# Side-chain edits in a nanobody against a SiaC family protein

The target was a SiaC family regulatory phosphoprotein domain-containing protein from Campylobacterales.

Target sequence: MNLFHMEQTKFTPEVFLDPEKMEMKFIGKSYPENAFEFYMPILDWIHEFFQKKNHETIKVNFEIVYFNSSSSKVFFDIFDLFEEAQADGSHIVINWIYDSDNDTAEEAGEDFRDDFENLTINLIGK

Starting nanobody, numbered sequentially along the chain: QVQLQESGGGLVQPGGSLRLSCAASGTDFSTLRLGWYRQAPGKERELVASITRYGYTRYAESVEGRFTISRDNVKNTLYLQMNSLKPEDTAMYYCRDIRSDSWGQGTQVTVSS

Predicted complex (target, then binder):
């Protein structure tokens, strides 16, 4: 399967999904008009990626400065896919990266970590 | 631990439809990742469809376009709408909570040719 890349816009993050390096990156702001529609191809890519057996650690970086509630729901669905993949034998490390003066982003990362007890979610303040 | 109970199986003609239900209790249903699995005689149990917390769905290639998974968080029930049924769909169908690896007891679907 191929590398997936979407460039950042004013309202949507850069998305970089690298099947060879075992890396996933989400960087920027997430205020799409239709979050489910924007993220559907990303969810489909992630689902396909985990259909293959993999023995390497998958590194996932979320560096989202601001996001709306509909994007938050999609992030829950993405983390659900990660938890499913981990239950099926994948090893996943998630980095939630935020500016240390951004209390809203820090709190969101804490909430995701609390909801996904079986995932490794590192909160990284900058 | 989640408790899962399937229902809605039965005997149906090829081309027919059935709707399976899976009632869940013992945990907050709205947080579950749920799936339908099936096991035909002499075969391994296989994924049919799954659904995430906020509704992302996936399907086995063999059922895509014919089956629809859905969830009702008010009724704490997972559904599988099965249309255009084929003899190959004959199996015991199981509901699963993927996070806890909990399974229901199953409901039999038989498609007679």
């Amino acid at each position: 399967m191929n590398l997936f890349h979407m460039e950042q816009t004013k309202f949507t993050p850069e998305v970089f999904l690298d099947p060879e390096k075992m890396e996933m990156k989400f960087i920027g702001k997430s205020y799409p008009e239709n979050a489910f529609e924007f993220y559907m191809p990303i969810l489909d890519w992630i689902h396909e990626f985990f259909q293959k057996k993999n023995h390497e650690t998958i590194k996932v970086n979320f560096e989202i400065v601001y996001f709306n509630s509909s994007s938050s729901k999609v992030f829950f669905d993405i983390f659900d896919l990660f938890e499913e993949a981990q239950a099926d034998g994948s090893h996943i490390v998630i980095n939630w990266i935020y500016d240390s003066d951004n209390d809203t982003a820090e709190e969101a990362g804490e909430d995701f970590r609390d909801d996904f007890e079986n995932l490794t979610i590192n909160l990284i303040g900058k | 631990q989640v408790q899962l109970q399937e229902s809605g199986g039965g005997l149906v003609q090829p081309g027919g439809s059935l709707r399976l239900s899976c009632a869940a209790s013992g945990t907050d249903f709205s947080t579950l990742r749920l799936g339908w699995y099936r096991q035909a005689p002499g075969k391994e149990r296989e994924l049919v469809a799954s659904i995430t917390r906020y509704g992302y769905t996936r399907y086995a290639e063999s059922v895509e376009g014919r089956f629809t998974i859905s969830r009702d968080n008010v009724k704490n029930t997972l559904y599988l709408q099965m249309n255009s049924l084929k003899p190959e769909d004959t199996a015991m169908y199981y509901c699963r909570d993927i996070r806890s690896d909990s399974w229901g007891q199953g409901t039999q679907v038989t498609v007679s040719s």

All structures and outcomes described here were computed predictions, and none was tested by experiment.

## The CDR loops along the target's helices

Given the edit of Arg58 to Trp in CDR2, the first design was expected to surpass the starting nanobody in binding. Arginine had contacted target His47 and formed a salt bridge with target Glu84. Tryptophan gave up the bridge but still lay against His47, where its broad ring may have fitted better. Binder Tyr54 also reached target Phe36. This became the working design.

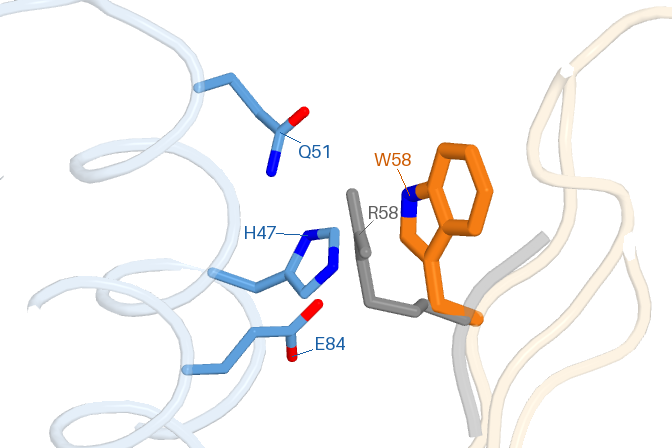
Arg58 to Trp beside target His47, Gln51 and Glu84, with the old side chain gray, the new one orange and target residues blue. These views use one predicted model apiece and draw its polar contacts as dashes; some don't hold up in repeat predictions, and the text doesn't count them.

Changing Arg33 to Asn in CDR1 and Ile98 to Leu in CDR3 was predicted to lower affinity greatly. Asn33 replaced a salt bridge to target Glu84 with hydrogen bonds to that residue and target Asp80, while Leu98 still touched Glu84. Binder Arg53 also lost contact with target Phe76. Neither edit could be blamed alone, and both were dropped.

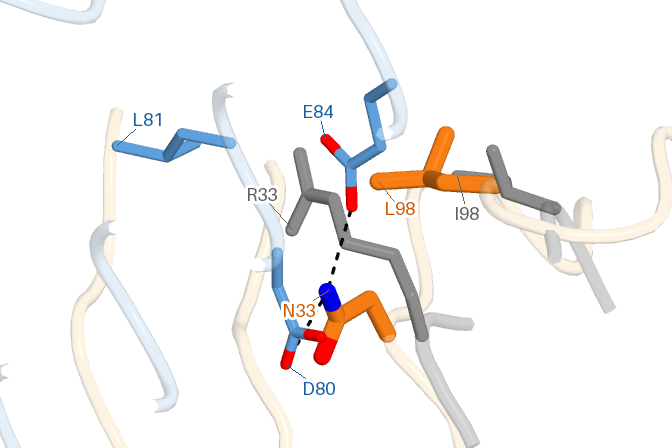
Arg33 to Asn and Ile98 to Leu, with target Asp80, Leu81 and Glu84.

The next design changed only Arg33 to Ile. Relative to the working design, its predicted affinity was much lower. Isoleucine rested on target Asp80 and Glu83 without the bridge to Glu84, the pose shifted, and binder Arg53 lost its salt bridge to target Asp115. A branched, nonpolar side chain probably sat poorly among these acids.

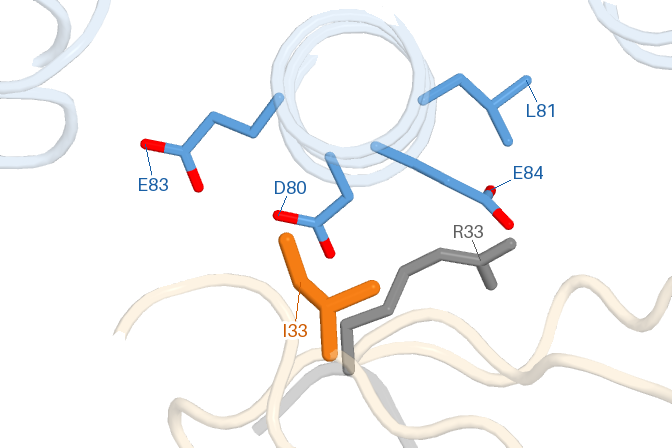
Arg33 to Ile, with target Asp80, Leu81, Glu83 and Glu84.

Owing to the edits of Gly55 to Thr in CDR2 and Arg99 to Gln in CDR3, the modelled complex weakened sharply. Thr55 gained contacts with target Phe36 and Asp77, but Gln99 offered only a hydrogen bond to target Glu83, where arginine had paired with both Glu83 and Asp115. Binder Arg53 also lost its bridge to Asp115. Lost charge pairing was a plausible cause, although the edits were not separated.

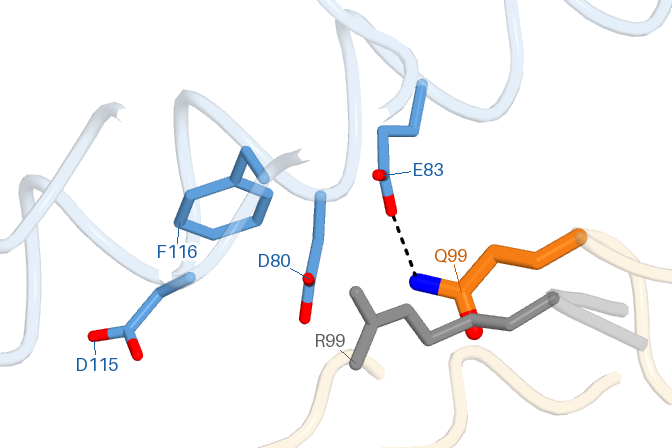
Arg99 to Gln, with target Asp80, Glu83, Asp115 and Phe116.

Given Tyr56 to Trp in CDR2, the variant was expected to fall short of the working design in binding. Tyrosine had nestled among target Met40, Leu43, Asp44, His47 and Leu81, hydrogen-bonding to Asp44. Tryptophan preserved most of this but lost Met40, and binder Thr52 drew away from target Asp80, suggesting that the larger ring fitted less well.

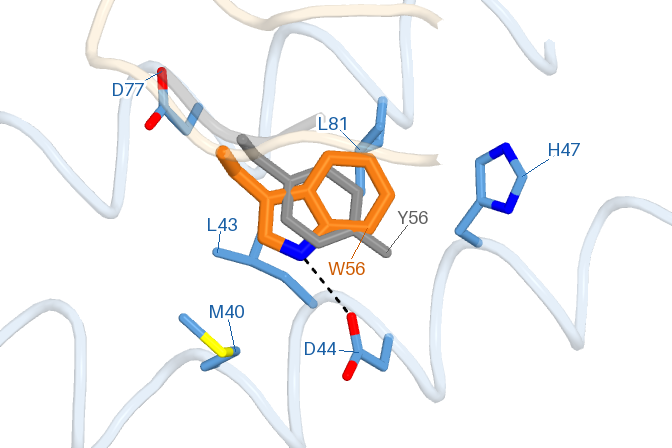
Tyr56 to Trp, with target Met40, Leu43, Asp44, His47 and Leu81.

Together, Arg33 to Ala in CDR1 and Asp101 to Asn in CDR3 were predicted to raise affinity. Alanine still touched target Asp80 but gave up the bridge to Glu84, while binder position 101 made no lasting contact before or after. Binder Thr52 now reached target Leu81, and binder Arg53 settled against target Asp80 and Phe116. The small side chain may have let CDR2 sit closer, and removing a negative charge may have suited the acidic target. Both edits entered the working design.

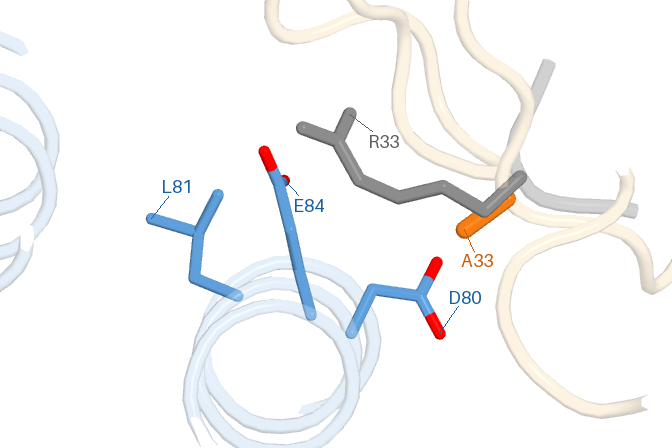
Arg33 to Ala, with target Asp80, Leu81 and Glu84.

## In and around the CDR2 tip

The following design changed Tyr54 to Asn, and its predicted affinity fell below that of the working design. The ring had covered target Lys73, Phe76 and Asp77. Asparagine added hydrogen bonds to Asp77 and the Lys73 backbone but left Phe76, and binder Tyr56 lost its packing against target His47. The polar gains apparently did not repay the lost aromatic surface.

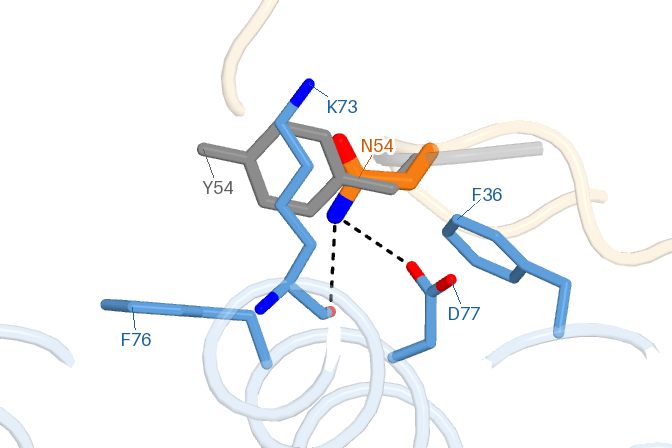
Tyr54 to Asn, with target Phe36, Lys73, Phe76 and Asp77.

Owing to the edit of Tyr56 to Asn, the complex was predicted to weaken greatly. Of the broad patch that tyrosine had occupied, asparagine reached only target Leu43 and His47, and the hydrogen bond to target Asp44 disappeared. Taken with the tryptophan result, this suggested a site matched to tyrosine, where a small polar residue cost more than an oversized ring.

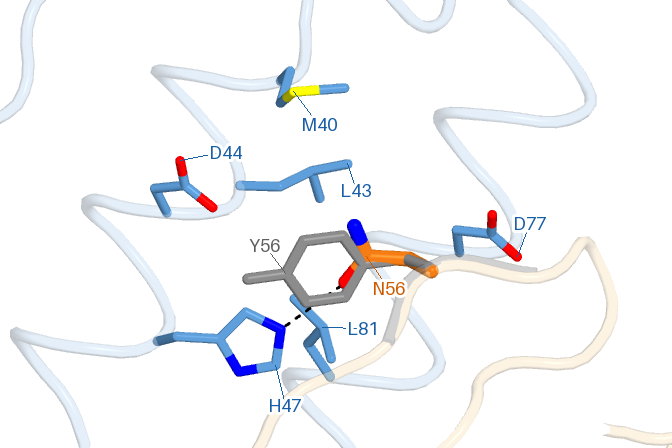
Tyr56 to Asn, with target Met40, Leu43, Asp44, His47 and Leu81.

Given Arg53 to His in CDR2 and Arg99 to Phe in CDR3, the variant was expected to bind far less well than the working design. Arg53 had formed salt bridges with target Asp80 and Asp115, and Arg99 with target Glu83 and Asp115. The variant could not be placed reliably, so its contacts were unknown, but removing both positive charges probably deprived it of anchorage.

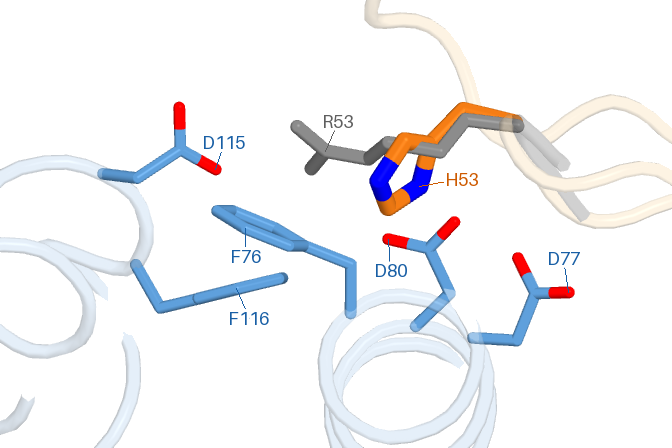
Arg53 to His, overlaid on the earlier design's pose, with target Phe76, Asp80, Asp115 and Phe116.

Tyr54 to Glu in the binder was expected to lower affinity sharply. Glutamate stayed against target Lys73 and Asp77 but, like asparagine, lost Phe76. It also put a negative charge beside Asp77, which may explain why it fared so poorly despite the nearby lysine.

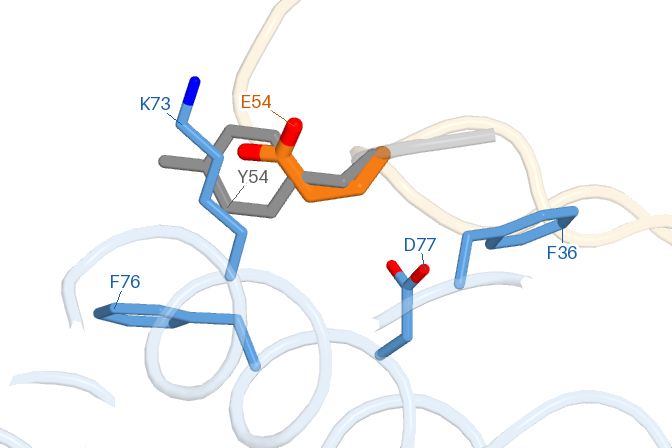
Tyr54 to Glu, with target Phe36, Lys73, Phe76 and Asp77.

Another design changed Gly55 to Leu. Its predicted affinity was lower than that of the working design. Both residues merely grazed target Asp77. Elsewhere, binder Ser50 gained a hydrogen bond to target His47, and binder Arg53 lost contact with target Phe116. These changes explained little, though glycine may allow a loop shape that larger residues strain.

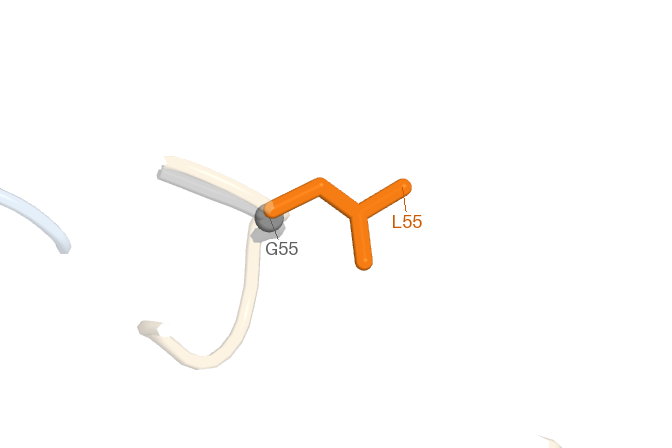
Gly55 to Leu, with no target residue near enough to be drawn.

## The surface around target Asp80 and Glu84

Owing to the edit of Ile98 to Phe in CDR3, the modelled complex strengthened. Phenylalanine kept the contact with target Glu84 and extended to target Ala87. Hydrogen bonds also appeared from framework Tyr37 to target Asp88, and from binder Ser50 to target His47 and Glu84. The ring may have seated this side of the nanobody more fully against the helix, and it joined the working design.

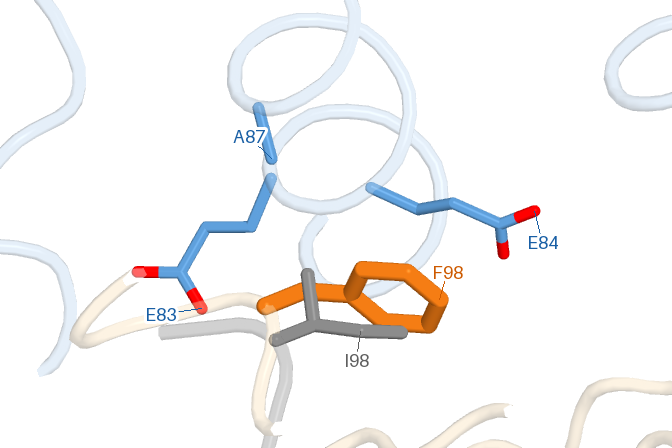
Ile98 to Phe, with target Glu83, Glu84 and Ala87.

Given Ser50 to Gln and Arg53 to Val, both in CDR2, the variant was expected to fall far short of the working design. Gln50 kept the hydrogen bonds to target His47 and Glu84. Val53 still touched target Phe76 but lost Phe116 and the salt bridges to Asp80 and Asp115, and binder Tyr37 parted from target Asp88. The missing arginine seemed the likelier cause, although a cost from glutamine could not be excluded.

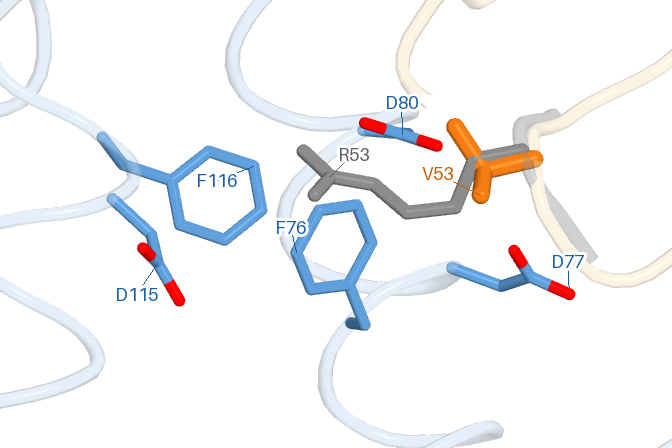
Arg53 to Val, with target Phe76, Asp80, Asp115 and Phe116.

Returning Ala33 to Arg in the binder was predicted to lower affinity greatly. Arginine regained its salt bridge with target Glu84, but binder Tyr37 and Ser50 lost their hydrogen bonds to the target. Because Asn101 remained in the binder, this design isolated the advantage of alanine over arginine in this background. The long side chain probably crowded out more than its bridge was worth.

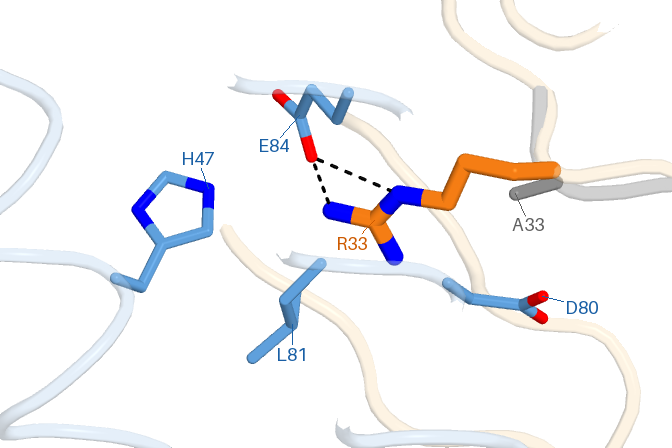
Ala33 to Arg, with target His47, Asp80, Leu81 and Glu84.

A further design changed Arg53 to Trp. Its predicted affinity was far below that of the working design, and no dependable binding arrangement emerged. Arginine had both lain against target Phe76 and Phe116 and paired with target Asp80 and Asp115. A bulky, neutral ring presumably could not serve both roles.

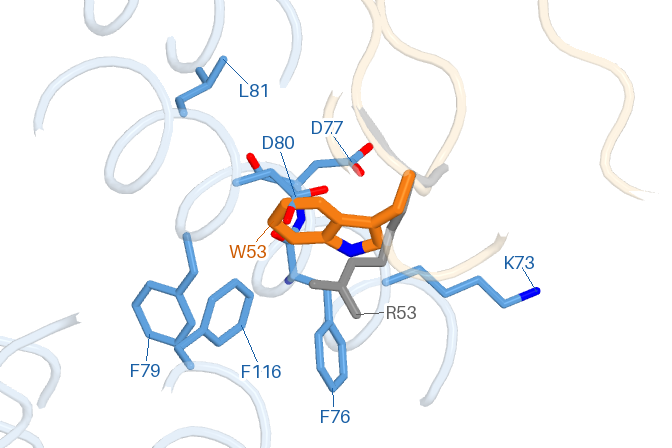
Arg53 to Trp, overlaid on the earlier design's pose, with target Phe76, Phe79, Asp80 and Phe116.

Owing to the edits of Thr52 to Tyr and Arg53 to Lys in CDR2, the modelled complex weakened severely. Tyr52 reached target His47 and Glu84 but lost threonine's hydrogen bond to target Asp77. Lys53, although still positive, made only a backbone hydrogen bond to Asp77, with none of arginine's salt bridges or packing. Either tyrosine's bulk or lysine's different geometry could have rearranged the loop, and neither edit was kept.

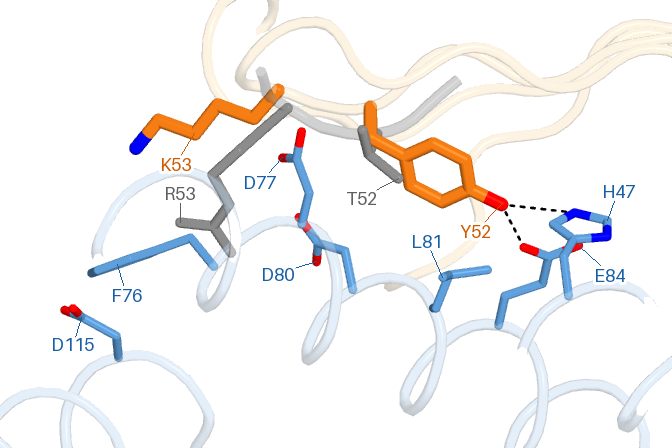
Thr52 to Tyr and Arg53 to Lys, with target His47, Asp77, Asp80, Glu84 and Asp115.

## The interface as a whole

The best design carried Arg33 to Ala, Arg58 to Trp, Ile98 to Phe and Asp101 to Asn, and was predicted to bind far better than the starting nanobody.

Final sequence: QVQLQESGGGLVQPGGSLRLSCAASGTDFSTLALGWYRQAPGKERELVASITRYGYTWYAESVEGRFTISRDNVKNTLYLQMNSLKPEDTAMYYCRDFRSNSWGQGTQVTVSS

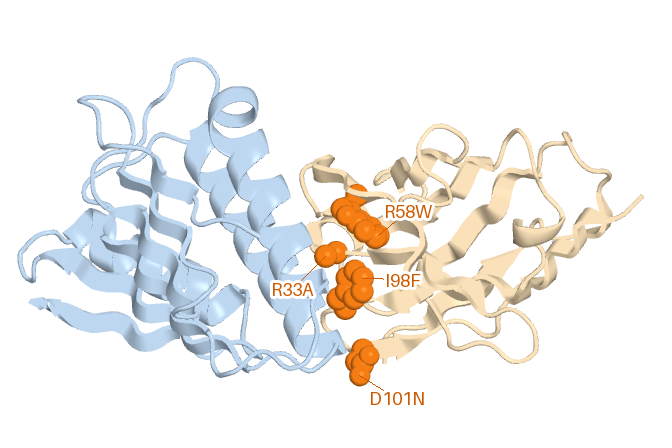
The final complex, with the target pale blue, the binder pale orange and side chains that differ from the start as orange spheres.

The predictions favored arginines at binder positions 53 and 99, facing target Asp80, Glu83 and Asp115, although position 99 was never edited alone. They also favored aromatic side chains on the binder: Tyr54 over target Phe76, Tyr56 among target Met40, Leu43 and Leu81, Trp58 against target His47, and Phe98 across target Glu84 and Ala87. Between these, the binder did best with a small Ala33 and Gly55 and, on evidence from paired edits only, with compact, hydrogen-bonding Ser50 and Thr52. Any separate contribution from its Asn101 remained unresolved.

The predictions argued against replacing Arg53, exchanging either of these tyrosines for a smaller polar residue, placing an acid beside target Asp77, or adding bulk at binder positions 33, 55 and 56. Even on this acidic surface, positive charge was favored only in particular places, since positions 33 and 58 both fared better after giving up an arginine and its salt bridge.